Researcher: The target is a GAF domain-containing protein, possibly just one domain of it: MKTEFYQTLNRQAQALLQGEDDLVAAMANFSALLNDSLEDLNWVGFYLLKDEQLVLGPFQGKVACTRIPLGQGVCGSAASEKKTLRVADVHQFSGHIACDAASNSEIVIPIIRENRLIAVLDIDSPKLARFDEIDQIGLEKLVSSFENALFG

The starting design is an 89-residue minibinder: QNLYKLTPKQLLIALLRAETAAEAQELVNVLKTAVERDKKENGPNAKKTQHYAKVLDLAKEDVEAFEKGEEEERRTGVKLNARQARGYR

This is the structural model for those sequences.
Amino acid sequence: MKTEFYQTLNRQAQALLQGEDDLVAAMANFSALLNDSLEDLNWVGFYLLKDEQLVLGPFQGKVACTRIPLGQGVCGSAASEKKTLRVADVHQFSGHIACDAASNSEIVIPIIRENRLIAVLDIDSPKLARFDEIDQIGLEKLVSSFENALFG
Amino acid sequence: QNLYKLTPKQLLIALLRAETAAEAQELVNVLKTAVERDKKENGPNAKKTQHYAKVLDLAKEDVEAFEKGEEEERRTGVKLNARQARGYR
Repeated sequence: MKTEFYQTLNRQAQALLQGEDDLVAAMANFSALLNDSLEDLNWVGFYLLKDEQLVLGPFQGKVACTRIPLGQGVCGSAASEKKTLRVADVHQFSGHIACDAASNSEIVIPIIRENRLIAVLDIDSPKLARFDEIDQIGLEKLVSSFENALFG
Repeated sequence: QNLYKLTPKQLLIALLRAETAAEAQELVNVLKTAVERDKKENGPNAKKTQHYAKVLDLAKEDVEAFEKGEEEERRTGVKLNARQARGYR
């Protein structure tokens, strides 16, 4: 059942991240865990906030844009708003940046430390509407576990 | 490779790479020993002991999931990959 799947995945992430204090190492293994565990993905990774823009961090998938201005695309908008954006069809999103033509749906979750944006987690699928409310809740809980392991 | 020298994180990584019930079961056996050894050395409430125990719980669950998946493969003749097999929780 999808809810139980995310509960187990969160326990795996917590056990994987326990004792990890390097942000890059944590992001790399988190991306690999999600990419290996979730079906129908074509990209999973992080963009880090640097000098008022998002810069490509650790990821799984094909080559990607290396810089995304704040407010541009799903990633830039999620970063500016400090909110999860779950987009059923990326081609209907105003200001979409087409870094990968194979992507059709996307979820972007901000990574927050002490109310400041550190990064975004970006997950893409070649399927439309791949991410539903249960996926969002599960992924947001996984991000919370990531934040607690690295920043708590 | 000596699995009995591995840390909880290393054993979790090995578990996440396991593809069969037999592979997961080997890790269960190693983790049971590791939990008891670390409990004796550092106490049952030590973070490392608890970390081994968390991985042991996950390993036991993976054995059950892989066994269900392998039974389904025998019933249907359709091969499952590790991701699909773990989904039989």

What does the site look like?

Modeller: The structures and binding effects here are all model predictions, so experiments might show something different. The target offers Thr8, Arg11, Gln12, Ala15, Leu16, Leu33, Asp36 and Ser37 on helices, and Gln18, Gly19, Glu20, Leu38 and Glu39 in loops.

On the binder's first helix, Leu12, Ile13 and Leu16 cover a mostly nonpolar patch made of target Gln12, Ala15, Leu16 and Leu33, while Lys9 pairs with target Glu20. On its third helix, His51, Lys54, Leu58 and Glu61 line the target from Gln18 back to Arg11. Binder Arg83 meets target Asp36, Ser37 and Glu39, and binder Arg89 rests against target Thr8.

Researcher: What happens on changing the binder's lysine 54 to alanine, in the third helix?

Modeller: The mutant scores above the starting design and becomes the current lead. Lys54 hydrogen bonds to target Gln18, whereas alanine has no lasting contact with the target, and binder His51 also loses its hydrogen bond to Gln18. These losses do not explain the gain.

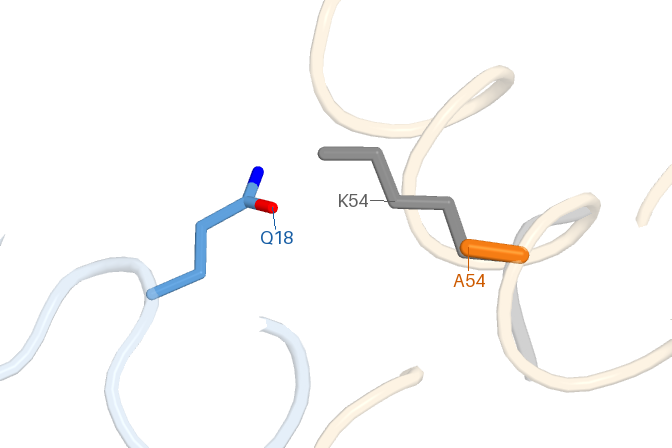
Lysine 54 to alanine beside target Gln18, with the old side chain gray, the new one orange and target residues blue. Here and below, any dashes link polar atoms that lie close in one sampled model; the text follows the consensus of the predictions, so the two can differ.

Researcher: With Ala54 in place, what about histidine 51 to arginine, on the same helix?

Modeller: That scores below the current lead. His51 hydrogen bonds to the backbone of target Ala15 and lies against Ala15 and Gln18. Arginine keeps only the Gln18 contact. Although binder Ile13 gains contact with target Leu16, the long arginine seems a poor replacement for a compact ring bonded to the backbone.

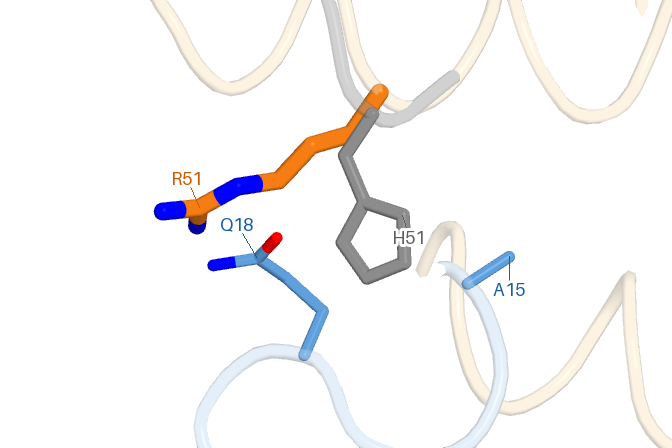
Histidine 51 to arginine, with target Ala15 and Gln18.

Researcher: And leucine 12 to methionine, in the binder's first helix?

Modeller: This mutant is more likely to bind, by the model, so the current lead now carries Met12 and Ala54. Leucine touches target Ala15 and Leu16, and methionine keeps both while reaching Gln12. Binder Ile13 and Leu16 also gain contact with the target's Leu16. The longer, flexible side chain probably lets these nonpolar surfaces fit together more closely.

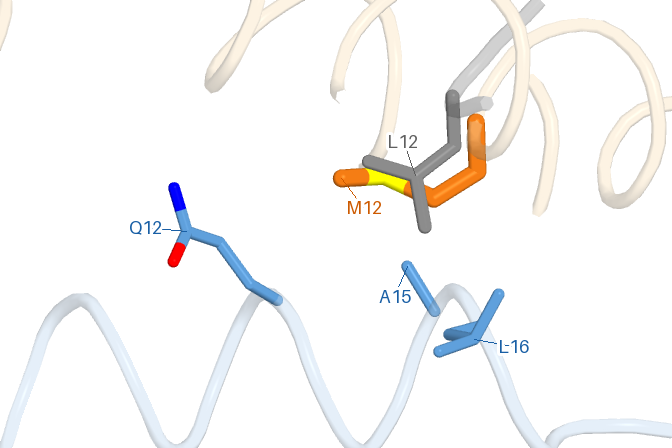
Leucine 12 to methionine, with target Gln12, Ala15 and Leu16.

Researcher: One turn along that helix, how does leucine 16 to asparagine fare?

Modeller: It scores far below the current lead. The binder's leucine nestles against target Leu16 and Leu33, while asparagine only grazes Leu33. A shorter, polar amide is presumably ill suited to covering two leucines.

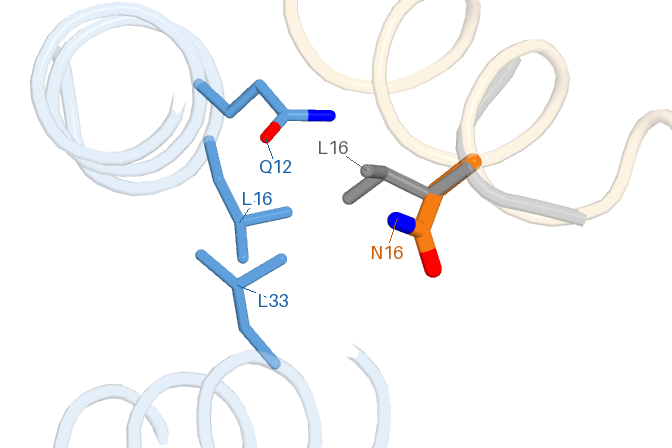
Binder leucine 16 to asparagine, with target Gln12, Leu16 and Leu33.

Researcher: What does leucine 58 to glutamine do in the binder's third helix?

Modeller: It makes the design much less likely to bind, by the model. Leu58 lies against target Arg11 and Gln12, and with glutamine the binder cannot be placed reliably, so there are no new contacts to describe. Both target residues have polar tips, but leucine may be using their hydrocarbon stems, which would favor a nonpolar partner.

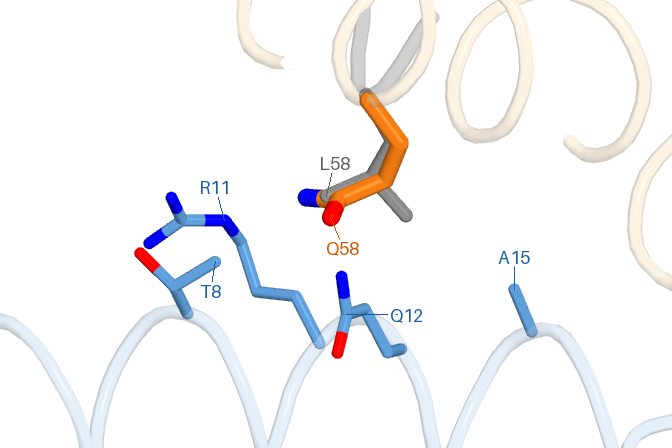
Leucine 58 to glutamine, with target Thr8, Arg11, Gln12 and Ala15.

Researcher: Further along that helix, what about glutamate 61 to aspartate?

Modeller: The mutant scores below the current lead. Both acids form a salt bridge with target Arg11, so the contacts alone do not account for the drop. Aspartate is one carbon shorter and may reach the arginine with less favorable geometry.

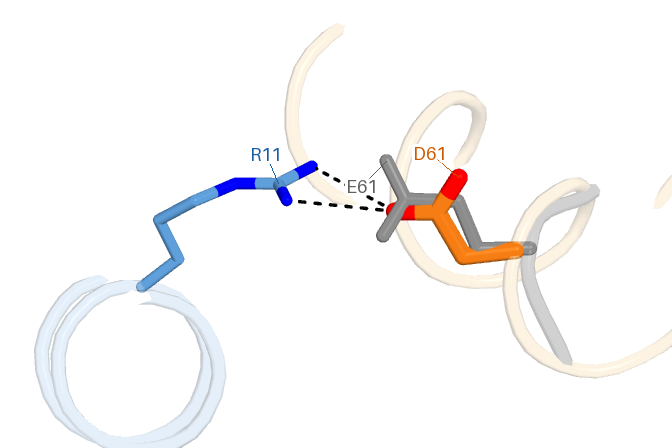
Glutamate 61 to aspartate, with target Arg11.

Researcher: And arginine 89 to proline, in the loop at the binder's end?

Modeller: It scores about level with the current lead and is not kept. Arg89 touches target Thr8, whereas proline touches target Phe5. Binder Tyr88 also picks up contacts with target Phe5 and Ser37 and a hydrogen bond to Gln12. The tail finds new partners without a clear predicted benefit.

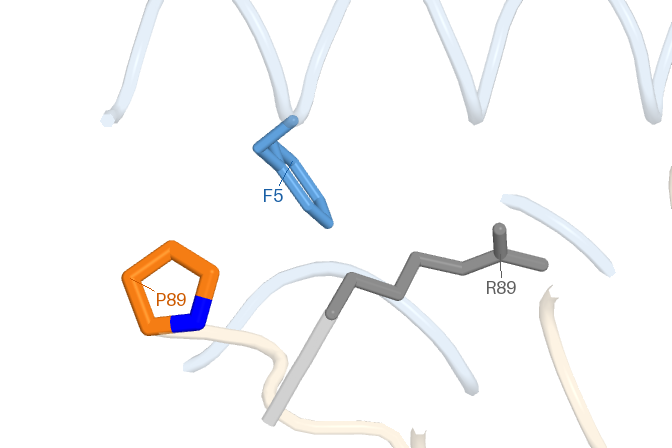
Arginine 89 to proline near target Phe5, with the old binder laid onto the new pose.

Researcher: Back in the binder's first helix, what comes of leucine 16 to methionine?

Modeller: Binding is less likely, by the model. Methionine keeps leucine's contact with target Leu33 but trades target Leu16 for Gln12. Binder Ile13 also loses target Leu16, and binder Arg83 loses target Glu39. Being nonpolar is apparently not enough here, and leucine's branched shape may matter too.

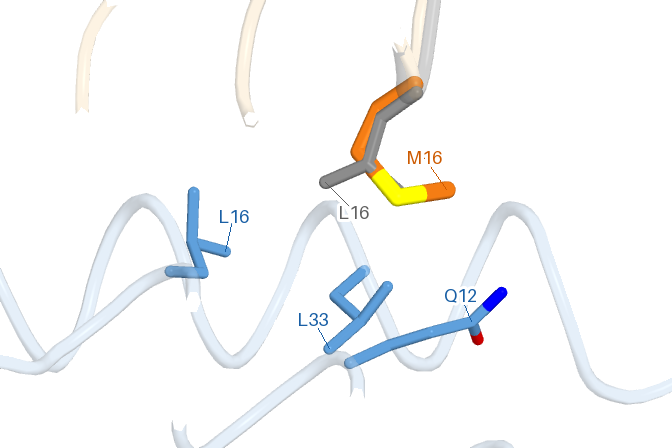
Binder leucine 16 to methionine, with target Gln12, Leu16 and Leu33.

Researcher: How about the binder's glutamate 61 to tryptophan?

Modeller: That substitution scores below the current lead. The salt bridge to target Arg11 disappears, and the large ring only brushes target Glu4, Thr8 and Arg11. Such glancing contacts seem not to repay the loss of a charge pair.

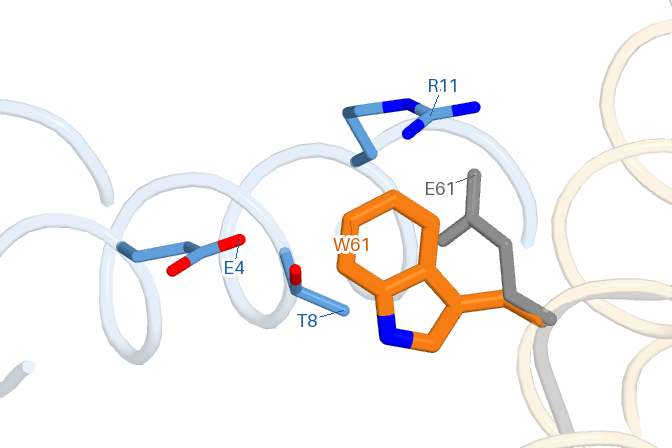
Glutamate 61 to tryptophan, with target Glu4, Thr8 and Arg11.

Researcher: What is the effect of the binder's histidine 51 to glutamine?

Modeller: By the model, this mutant is less likely to bind. Glutamine stays against target Gln18 and hydrogen bonds to it, but gives up histidine's bond to the target Ala15 backbone. Elsewhere, binder Lys9 gains contact with Gln18 and binder Arg83 loses target Glu39. A bond to Gln18 may be worth less than one to the helical backbone.

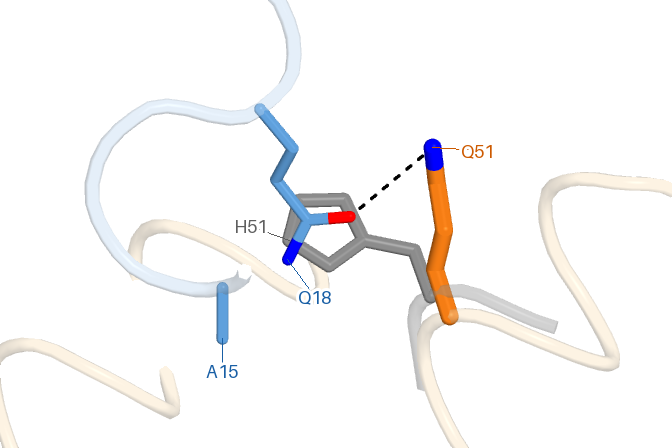
Histidine 51 to glutamine, with target Ala15 and Gln18.

Researcher: And the binder's leucine 16 to aspartate?

Modeller: It scores far below the current lead. Where leucine covers target Leu16 and Leu33, the aspartate mutant has no dependable predicted arrangement on the target. A likely reason is the cost of stripping water from a charged group to put it on a nonpolar patch.

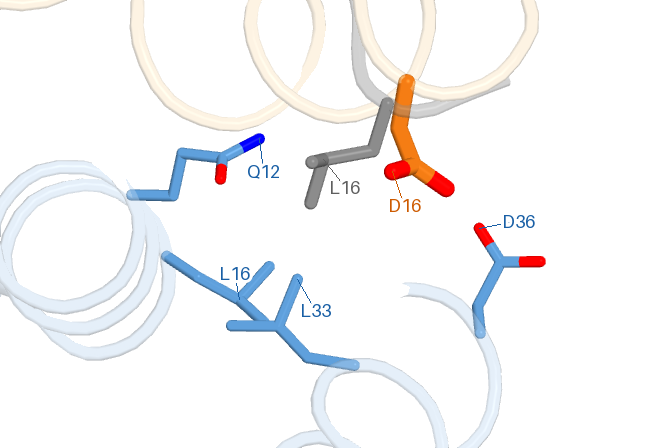
Binder leucine 16 to aspartate, with target Gln12, Leu16, Leu33 and Asp36.

Researcher: At the same position, what about leucine 16 to phenylalanine?

Modeller: This one scores below the current lead. The ring keeps the contacts with target Leu16 and Leu33 and adds Gln12, but binder Ile13 loses its contact with target Leu16. The extra bulk may disturb the fit of its neighbors.

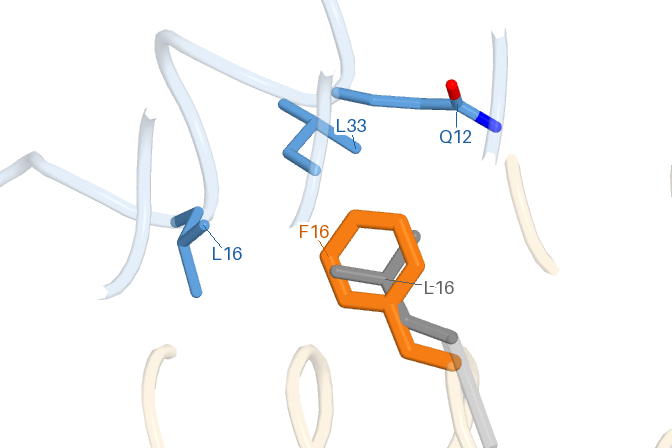
Binder leucine 16 to phenylalanine, with target Gln12, Leu16 and Leu33.

Researcher: What happens with lysine 47 to glutamate, in the binder's third helix?

Modeller: The mutant is about as likely to bind, by the model, and the current lead keeps Lys47. Either side chain only skims target Gln18, which probably explains why reversing the charge matters so little.

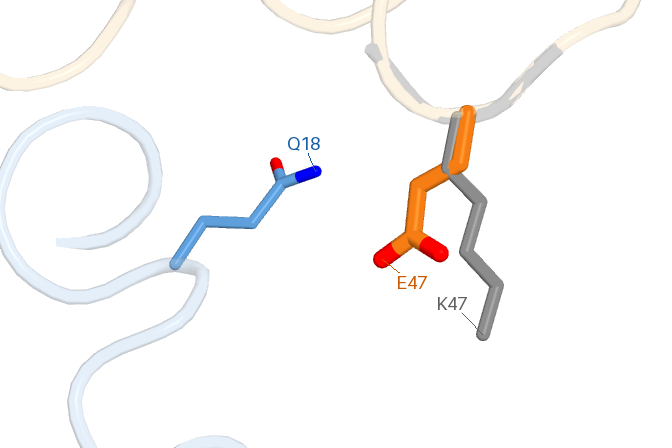
Lysine 47 to glutamate, with target Gln18.

Researcher: How does the binder's glutamate 61 to phenylalanine compare?

Modeller: It scores below the current lead. Phenylalanine settles against target Thr8, and the salt bridge to target Arg11 is gone. Taken with aspartate and tryptophan, this suggests that the position benefits from both a negative charge and glutamate's reach.

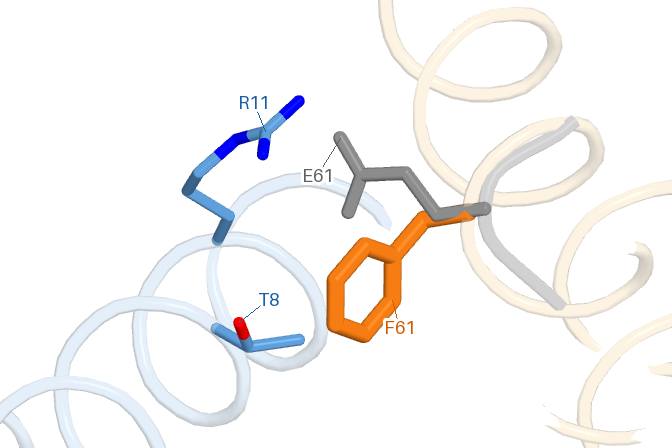
Glutamate 61 to phenylalanine, with target Thr8 and Arg11.

Researcher: And lysine 9 to tyrosine, in the binder's first helix?

Modeller: The design becomes less likely to bind, by the model. Lysine forms a salt bridge with target Glu20. Tyrosine instead leans on target Leu16 and hydrogen bonds to target Asn29. The charge pair at the edge of the patch appears to be worth more than these replacements.

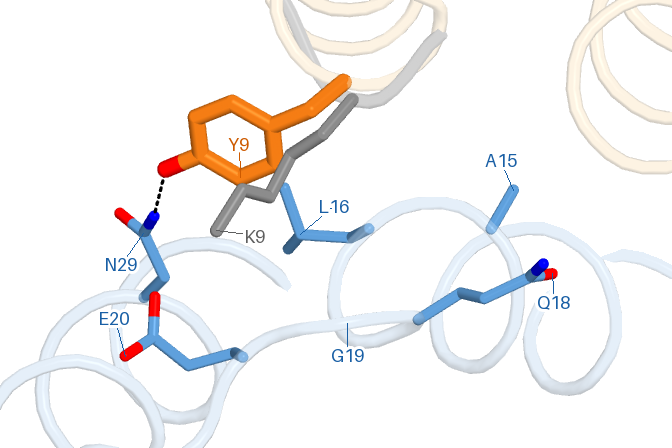
Lysine 9 to tyrosine, with target residues including Leu16, Glu20 and Asn29.

Researcher: On that helix, what does methionine 12 to serine do?

Modeller: The serine mutant scores below the current lead. Methionine spans target Gln12, Ala15 and Leu16, while serine reaches only Ala15. The small, polar side chain probably leaves part of the patch uncovered, consistent with methionine's earlier advantage over leucine.

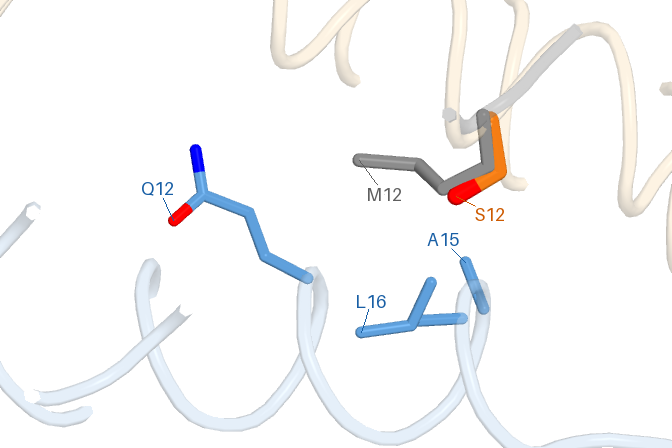
Methionine 12 to serine, with target Gln12, Ala15 and Leu16.

Researcher: Next to it, what about isoleucine 13 to valine?

Modeller: It scores much the same as the current lead, which retains Ile13. Isoleucine sits against target Leu16, and valine, one carbon smaller, hardly reaches it. That contact seems to contribute little, so its loss in the methionine and phenylalanine mutants at binder position 16 may not be what sets them back.

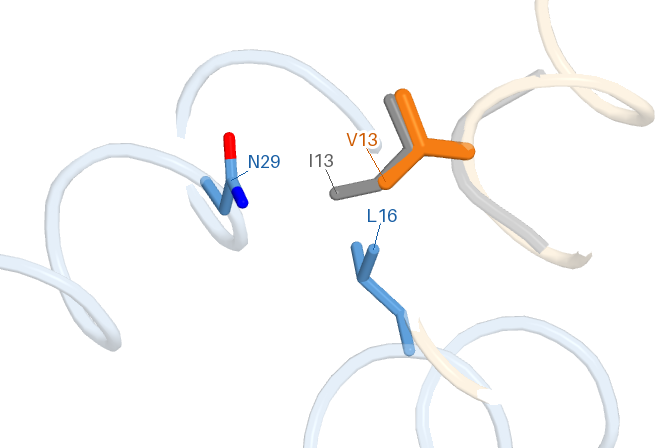
Isoleucine 13 to valine, with target Leu16 and Asn29.

Researcher: And the binder's histidine 51 to tyrosine?

Modeller: That mutant is less likely to bind, by the model. Tyrosine preserves the hydrogen bond to the target Ala15 backbone and the contact with Gln18, and it also presses against Ala15. However, binder Met12 loses target Leu16. The backbone bond alone is apparently insufficient, and the larger ring may upset the nearby packing.

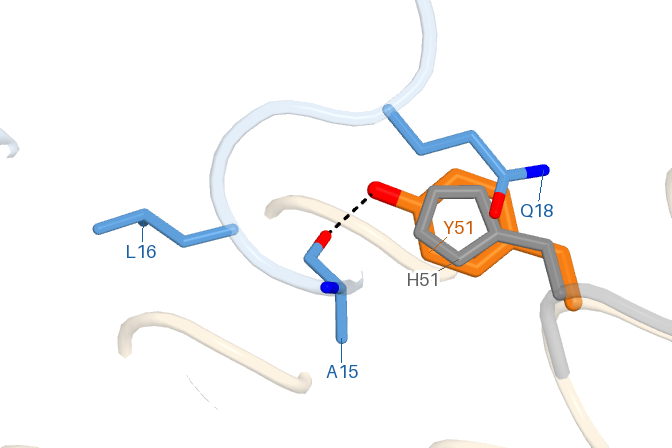
Histidine 51 to tyrosine, with target Ala15, Leu16 and Gln18.

Researcher: Which design comes out best overall?

Modeller: The one carrying lysine 54 to alanine and leucine 12 to methionine. It scores far above the starting design, and its interface is predicted with confidence. Its sequence is: QNLYKLTPKQLMIALLRAETAAEAQELVNVLKTAVERDKKENGPNAKKTQHYAAVLDLAKEDVEAFEKGEEEERRTGVKLNARQARGYR

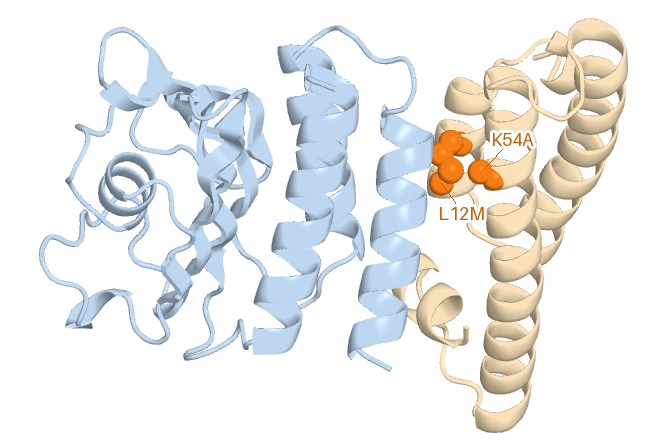
The whole final complex, with the target pale blue, the binder pale orange and the substituted side chains, Met12 and Ala54, as orange spheres.

Researcher: So what does this target want from a binder?

Modeller: The predictions favor a closely fitted nonpolar center. That means leucine at binder position 16 against target Leu16 and Leu33, leucine at 58 along target Arg11 and Gln12, and methionine at 12 across target Gln12, Ala15 and Leu16.

Around that center, they favor polar partners of the right size: binder Lys9 for target Glu20, binder Glu61 for target Arg11, and the compact binder His51 for the backbone of target Ala15. Alanine is preferred to lysine at binder position 54, for reasons the contacts leave open. Binder positions 13, 47 and 89 each tolerate the one substitution tried.

What the predictions disfavor most is asparagine or aspartate at binder position 16 and glutamine at 58, all polar groups in place of leucine. They also argue against methionine or phenylalanine at 16, a small polar residue at 12, longer or bulkier replacements for His51, a shorter acid at 61, and trading either salt bridge for an aromatic ring.